The target is a carrier domain-containing protein from the Burkholderia cepacia complex.

Target sequence: MSNDTRDTVRTFLQGLTNRPFIDQEENLFERGLLTSLTAMAVVDWIETTFGFTVEGDDLTQANLGSIRAIAAYIDSRLTGAAPVAAGGNACATNAA

Starting nanobody, numbered sequentially along the chain: EVQLQASGGGLVQAGGSLRLSCAASGSDVPINLMAWYRQSPGKERELVAKSLVGRLTYADSVKGRFTISNDAAKNTVDLQMNSLKPEDTAVYYCNAAWVEIRGPTFRRSDVWGQGTQVTVSS

Predicted complex (target, then binder):
Amino acid sequence: MSNDTRDTVRTFLQGLTNRPFIDQEENLFERGLLTSLTAMAVVDWIETTFGFTVEGDDLTQANLGSIRAIAAYIDSRLTGAAPVAAGGNACATNAA
Amino acid sequence: EVQLQASGGGLVQAGGSLRLSCAASGSDVPINLMAWYRQSPGKERELVAKSLVGRLTYADSVKGRFTISNDAAKNTVDLQMNSLKPEDTAVYYCNAAWVEIRGPTFRRSDVWGQGTQVTVSS
Repeated sequence: MSNDTRDTVRTFLQGLTNRPFIDQEENLFERGLLTSLTAMAVVDWIETTFGFTVEGDDLTQANLGSIRAIAAYIDSRLTGAAPVAAGGNACATNAA
Repeated sequence: EVQLQASGGGLVQAGGSLRLSCAASGSDVPINLMAWYRQSPGKERELVAKSLVGRLTYADSVKGRFTISNDAAKNTVDLQMNSLKPEDTAVYYCNAAWVEIRGPTFRRSDVWGQGTQVTVSS
């Protein structure tokens, strides 16, 4: 878990939604914060800021439904592209 | 069935101004992002400016010279281009994008308008 990624996501979402504070576990769908409009903004921001493409299959509530989920998704994409023993996916299904 | 119609291109001398306009039809679609891109010969299409949730983004090469504005009531996005340079010569394309929520998933969609030629002579 990267606190820097989570803080970055929180700062973006609080600015995007004009909320002074969003809890990291808050369900963005249930709170009405993740609409079609703000979802587009989140995806665009992720791609621009972190330099990878959000694939269509990744466009899910599981990946984008909270600050924690978004941060975890971002971290998995960054480390998944270059996994290492400490946090890498090399020990997943194929040791690669 | 969203369709985009771009207009306003043409020939202008360096230092001059042009205003591009992009009108969206198919009016019941909730368009979230509207943007202008350009493509010069031999180069990849590049973002010029975009408007998303009231946030405006500009390519560094056009900052201070170009202004994007949108009119939600008219479903249009305009690009005011001032202090034009020969390097701004390109085909300019408008782009609209949106996300639809489908239960636990989202669907991303976008459409492109026809290009409009901007030529800046020295």

All structures and binding effects described here are predicted by computation, and none has been measured in the laboratory.

## Mutant 1: N32H and R55G

The starting nanobody is the first parent. N32H replaces its Asn32, which lies in CDR1 against target Leu37 and Met40, and R55G removes a CDR2 arginine that only grazes target Phe12. The mutant is a better predicted binder and becomes the parent.

His32 keeps the asparagine's contacts and adds target Ser36. Gly55 has no steady partner, and binder Leu52 loses touch with target Met40. The histidine ring may cover more of the target helix, though either substitution could account for the gain.

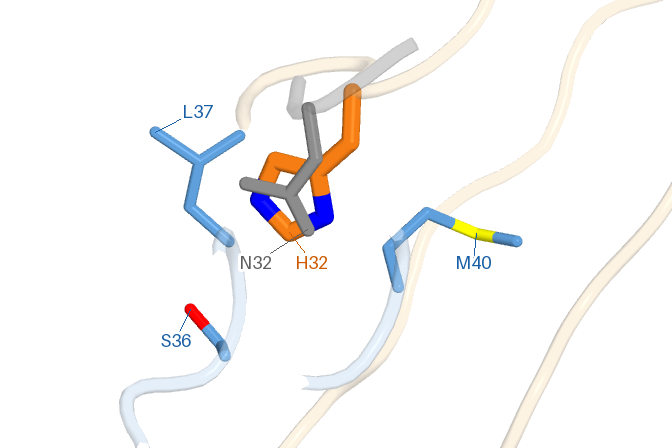
N32H beside target Ser36, Leu37 and Met40, with the old side chain in gray, the new one in orange and target residues in blue. The close-ups each come from a single predicted structure, whose polar contacts are dashed; the text goes by what most predictions agree on, which may be fewer bonds.

## Mutant 2: L52A

Leu52 in CDR2 rests on target Ala41 and Asp44, and L52A trims it to a methyl group. The substitution is computed to be unfavorable, so the parent stays.

Ala52 loses Ala41 and only brushes Asp44. A new hydrogen bond from binder Lys50 to target Thr48 does not compensate. Position 52 probably needs enough hydrophobic bulk to reach the helix.

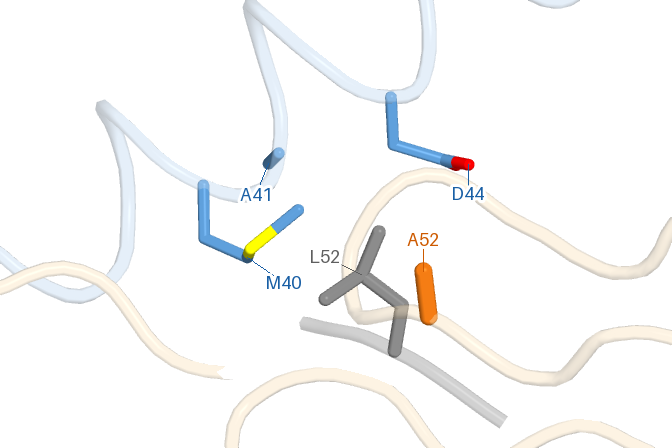
L52A with target Met40, Ala41 and Asp44.

## Mutant 3: P30K

P30K puts a flexible, positively charged lysine in place of CDR1 Pro30, which has no lasting contact with the target. Predicted binding is essentially unchanged, and proline is retained.

Lys30 finds no steady partner either, which likely explains why so different a side chain matters so little.

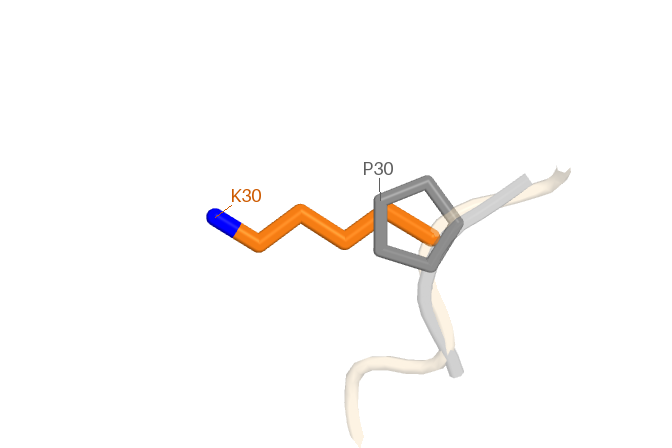
P30K, with no target residue near enough to be drawn.

## Mutant 4: T105A

Thr105 in CDR3 lightly touches target Leu59 and Thr60, and T105A removes its hydroxyl and a methyl group. The substitution is computed to be neutral and is not carried forward.

Ala105 makes the same glancing contacts, suggesting that the threonine side chain contributes little.

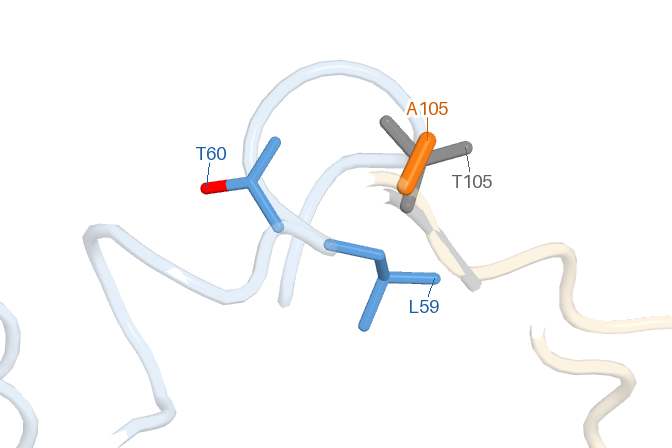
T105A next to target Leu59 and Thr60.

## Mutant 5: V99H, T105H and F106L

V99H, T105H and F106L all fall in CDR3. Val99 sits on target Met40, and Thr105 skims target Leu59 and Thr60. Phe106 nestles among target Leu34, Ala39, Leu59, Thr60, Gln61 and Leu64, with its backbone hydrogen-bonded to that of Leu59. Together the substitutions are predicted to destabilize the complex severely, and the parent stands.

No reliable bound structure emerges, so the new contacts are unknown. A polar ring near Met40 and the loss of the phenyl ring are both plausible costs, but neither is isolated.

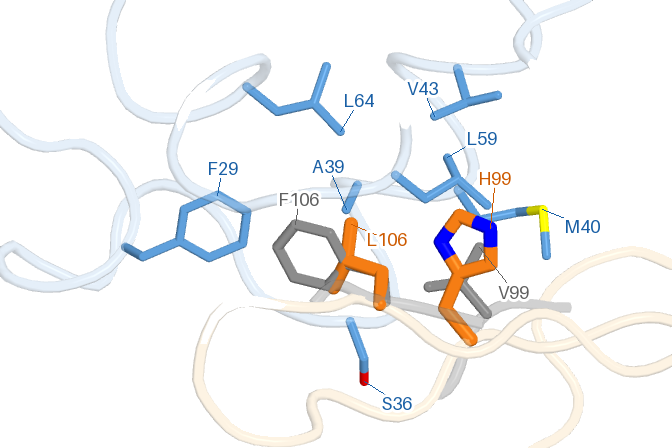
F106L and V99H among target Phe29, Ser36, Ala39, Met40, Val43, Leu59 and Leu64.

## Mutant 6: H32D and T105S

H32D places an acid where binder His32 covers target Ser36, Leu37 and Met40. T105S shortens the threonine at the edge of target Leu59 and Thr60. This mutant is a poorer predicted binder and is set aside.

Asp32 loses Ser36, while Ser105 keeps the threonine's light contacts. Since alanine is tolerated at 105, the aspartate is the likelier cause.

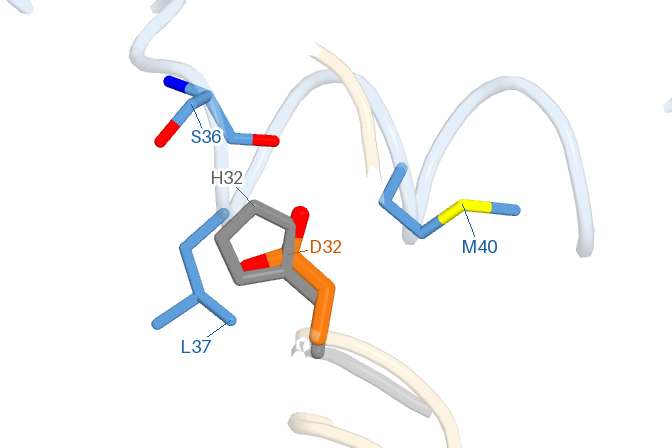
H32D with target Ser36, Leu37 and Met40.

## Mutant 7: L52I, F106L and R108S

L52I moves the branch point of the side chain on target Ala41 and Asp44. F106L replaces the ring lodged by target Leu59 and Leu64, and R108S replaces a CDR3 arginine that forms a salt bridge with target Glu47. The combination is computed to be strongly unfavorable and is dropped.

The mutant cannot be placed on the target with confidence. Serine cannot supply the salt bridge, and F106L recurs from mutant 5, so the CDR3 changes are suspects, without proof against either.

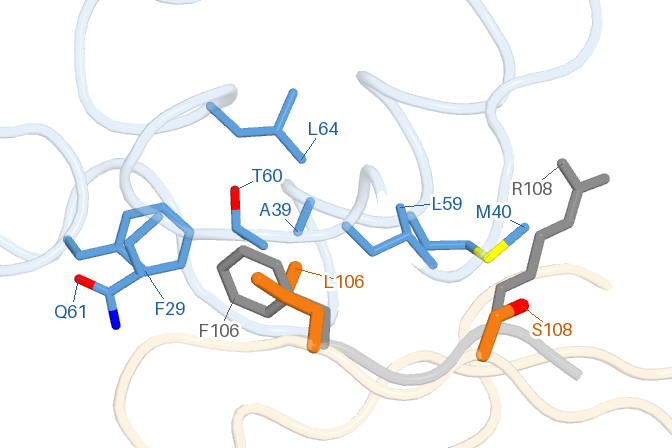
F106L and R108S with target Phe29, Ala39, Met40, Leu59, Thr60, Gln61 and Leu64.

## Mutant 8: H32F, V53I and P104S

H32F makes the ring over target Ser36, Leu37 and Met40 nonpolar. V53I lengthens a CDR2 valine that touches target Leu37, and P104S replaces a CDR3 proline whose backbone hydrogen-bonds to that of target Gln61. The set is predicted to destabilize the complex, leaving the parent in place.

Phe32 and Ser104 preserve the earlier interactions, and Ile53 adds target Leu16 and Ala41, so the contacts do not explain the result. Losing histidine's polarity or proline's rigidity might matter.

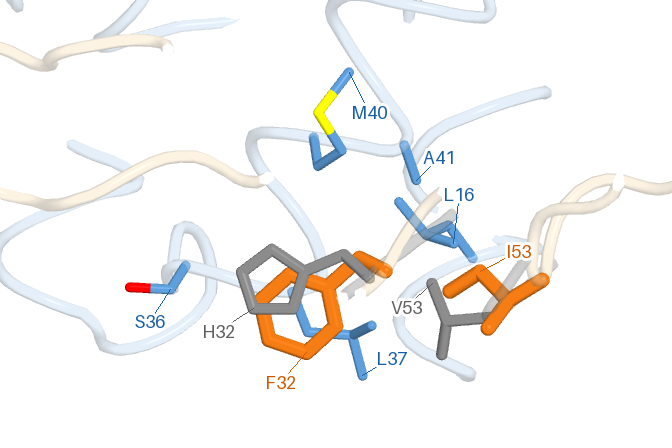
H32F and V53I near target Leu16, Ser36, Leu37, Met40 and Ala41.

## Mutant 9: H32D and L52V

H32D again replaces the histidine on target Ser36, Leu37 and Met40, now with L52V, which shortens the leucine on target Ala41 and Asp44. The result is a poorer predicted binder, and neither substitution is kept.

Asp32 gives up Ser36 and Val52 no longer reaches Asp44, although binder Lys50 gains a hydrogen bond to target Thr48. The valine echoes the lost reach of alanine at 52, but its own cost cannot be separated here.

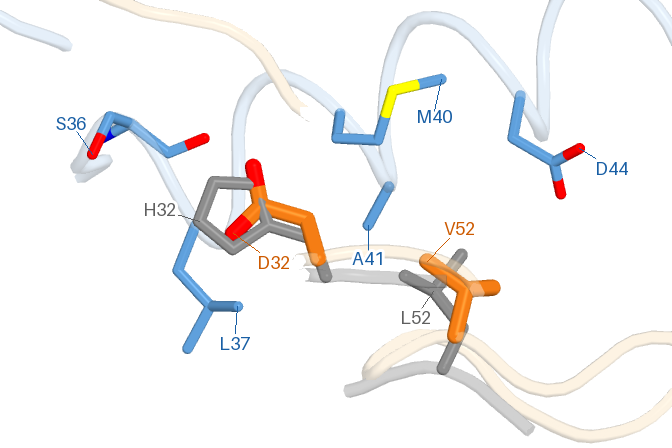
H32D and L52V along target Ser36, Leu37, Met40, Ala41 and Asp44.

## Mutant 10: H32D

Here H32D is the only change, exchanging the ring against target Ser36, Leu37 and Met40 for a carboxylate. It is computed to be unfavorable, and His32 stays.

Once more the Ser36 contact disappears. Aspartate is therefore costly by itself and probably contributes to mutants 6 and 9. A short, charged group likely pays to shed water beside the nonpolar Leu37 and Met40.

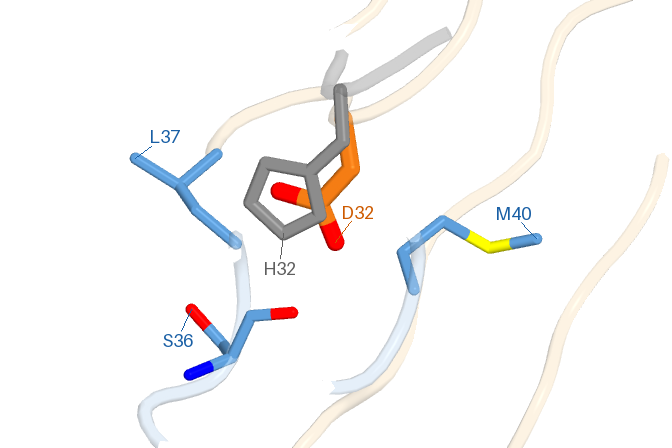
H32D facing target Ser36, Leu37 and Met40.

## Mutant 11: V53W, A97F and T105R

V53W, A97F and T105R each enlarge a binder side chain. Val53 touches target Leu37, Ala97 in CDR3 meets target Met40, and Thr105 grazes target Leu59 and Thr60. The mutant is a far poorer predicted binder and is discarded.

Its bound geometry is too uncertain to read. Large aromatic rings at 53 and 97 may crowd the helix, though the arginine could also contribute.

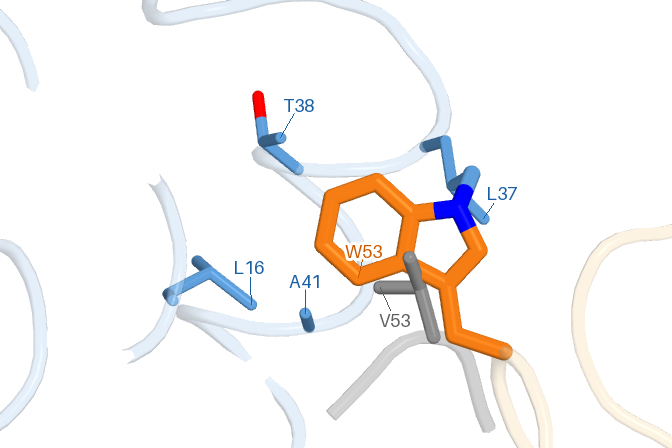
V53W with target Leu16, Leu37, Thr38 and Ala41.

## Mutant 12: K50R and I101W

K50R alters the CDR2 lysine that lies against target Asp44 and forms a salt bridge with it. I101W alters the CDR3 isoleucine on target Phe29, Thr35 and Ser36. The pair is predicted to destabilize the complex greatly, so the parent is unchanged.

There is no dependable model of the new contacts. Arginine preserves the charge, which makes the bulky tryptophan a tempting explanation, but the salt bridge may also depend on lysine's shape.

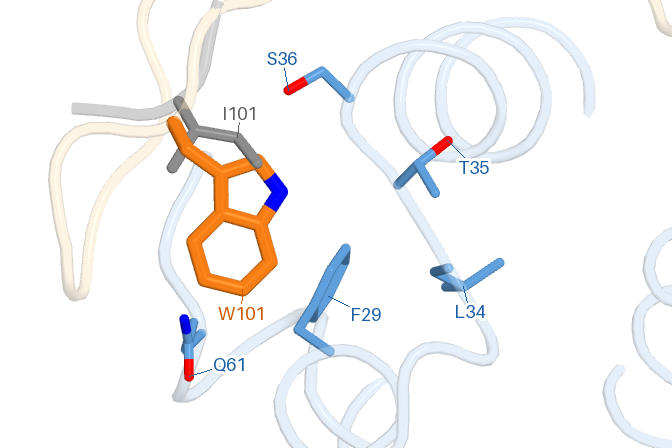
I101W with target Phe29, Leu34, Thr35, Ser36 and Gln61.

## Mutant 13: L33I, P104D and R108N

L33I reshapes the CDR1 leucine on target Met40 and Asp44. P104D replaces the proline whose backbone bonds to target Gln61, and R108N neutralizes the partner of target Glu47. These substitutions are computed to be highly unfavorable together, and none is adopted.

No trustworthy arrangement of the complex is found. As in mutant 7, a large loss accompanies removal of Arg108, which suggests that its charge matters but does not isolate it.

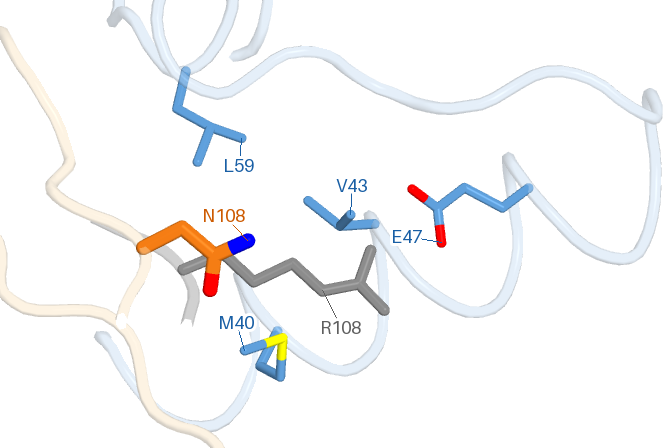
R108N near target Met40, Val43, Glu47 and Leu59.

## Mutant 14: G103L

Gly103 in CDR3 hydrogen-bonds through its backbone to target Gln61, and G103L gives it a hydrophobic side chain. The change is predicted to destabilize the complex, and glycine remains.

Leu103 leans on target Phe29 and Gln61, and binder Arg108 now touches target Met40, but the hydrogen bond is gone. Glycine probably allows a loop shape that is worth more than the added packing.

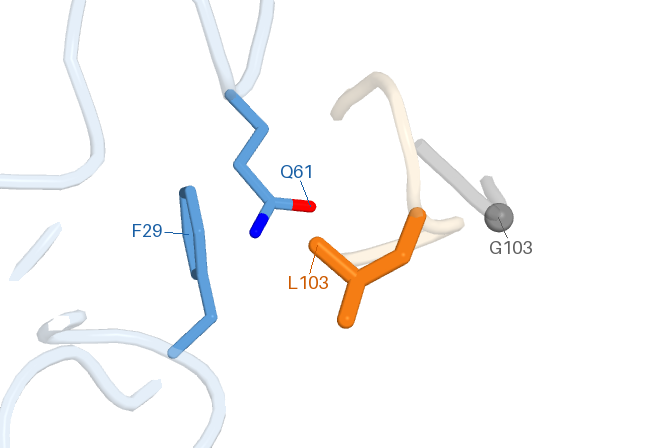
G103L beside target Phe29 and Gln61.

## Mutant 15: V99L

V99L extends the CDR3 valine on target Met40 by one carbon. The substitution is computed to be favorable, and this mutant becomes the parent.

Leu99 reaches target Ala39 as well as Met40. Elsewhere, binder Lys50 gains a hydrogen bond to target Thr48, and binder Ile101 loses target Thr35. The longer nonpolar side chain likely fills space that valine leaves open.

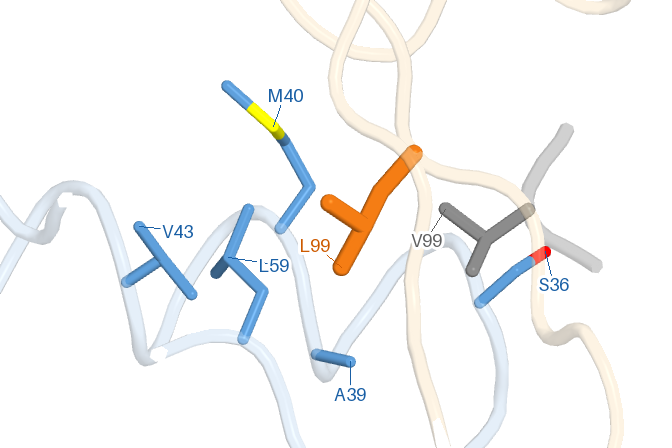
V99L among target Ser36, Ala39, Met40, Val43 and Leu59.

## Mutant 16: L52I, V53I and G55R

L52I, V53I and G55R all lie in CDR2. In the parent, Leu52 touches target Ala41 and Asp44, Val53 touches target Leu37 and Thr38, and Gly55 has no steady contact. The combination is predicted to stabilize the complex and is carried forward as the new parent.

Ile52 adds target Met40, and Ile53 adds target Ala41. Arg55, peripheral in the starting nanobody, now lies against target Phe12 and Trp45 and forms a salt bridge with Asp44. The isoleucines may seat the loop so that the arginine can engage, but the credit belongs to the group.

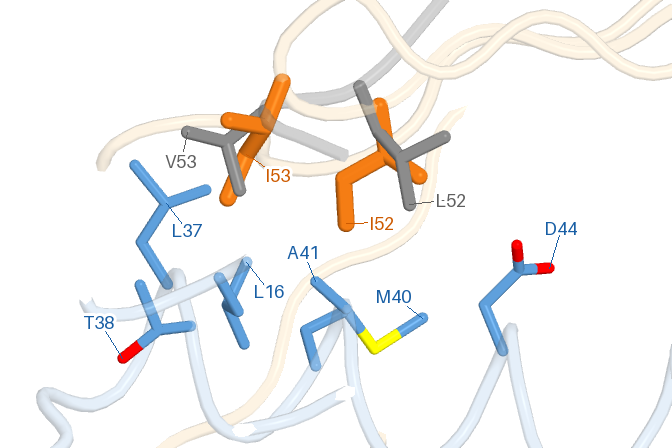
V53I and L52I with target Leu16, Leu37, Thr38, Met40, Ala41 and Asp44.

## Mutant 17: L99V

L99V restores valine where the parent's Leu99 now contacts target Ala39, Met40 and Leu59. The mutant is a much poorer predicted binder, so leucine is kept.

Val99 holds only Met40. In CDR2, Ile52 loses its packing against target Asp44, Ile53 against Ala41 and Arg55 against Trp45. New contacts from binder Ala97, Ile101 and Phe106 to target Met40, Thr35 and Leu34, respectively, do not compensate. Leu99 thus appears to support the fit well beyond its own neighbors.

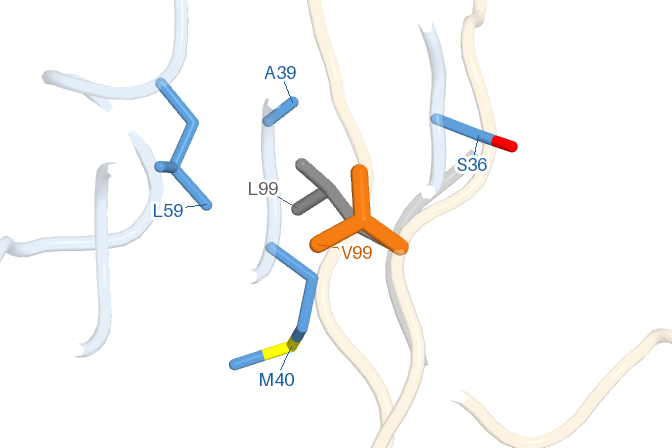
L99V with target Ser36, Ala39, Met40 and Leu59.

## What the predictions favor

The best design is mutant 16, a far better predicted binder than the starting nanobody, with a confidently modelled interface. It carries N32H, L52I, V53I and V99L, with position 55 back to arginine.

Final sequence: EVQLQASGGGLVQAGGSLRLSCAASGSDVPIHLMAWYRQSPGKERELVAKSIIGRLTYADSVKGRFTISNDAAKNTVDLQMNSLKPEDTAVYYCNAAWLEIRGPTFRRSDVWGQGTQVTVSS

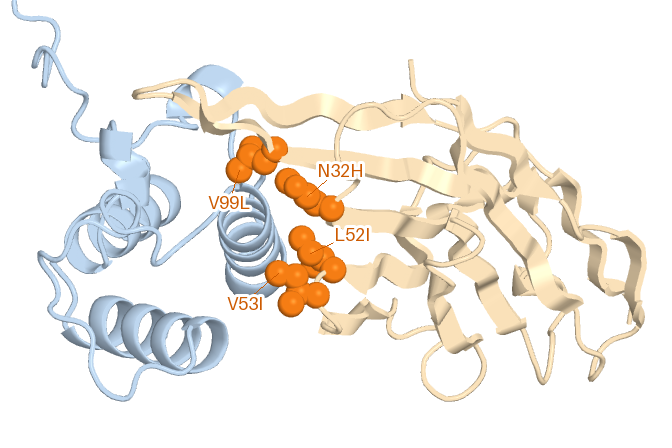
The final complex, with the target in pale blue, the binder in pale orange and side chains that differ from the start as orange spheres.

The predictions favor medium-sized hydrophobic side chains around the target helix bearing Leu37, Ala39, Met40 and Ala41. Leucine at binder position 99 has the clearest support, from single substitutions in both directions. Binder Leu33, Ile52 and Ile53 extend this surface, with the isoleucines favored as a group with Arg55. Histidine at 32 also covers target Ser36 and is preferred to aspartate.

Around that core, the modelled interface pairs positive binder residues with target acids: Lys50 and Arg55 with Asp44, and Arg108 with Glu47. In CDR3, Ile101 meets target Phe29, the aromatic Phe106 sits by target Leu59 and Leu64, and the backbones of Gly103, Pro104 and Phe106 hydrogen-bond to target Gln61 or Leu59. Apart from Gly103, these residues are never changed alone, so their individual importance is inferred.

The predictions disfavor aspartate at 32, alanine at 52, valine at 99 and leucine at 103. They also disfavor the combinations that remove Phe106 or Arg108, or put large aromatics at 53, 97 or 101. Lysine at 30 and alanine at 105 make little predicted difference, so the likelier gains lie in modest changes of shape where the binder already meets the helix.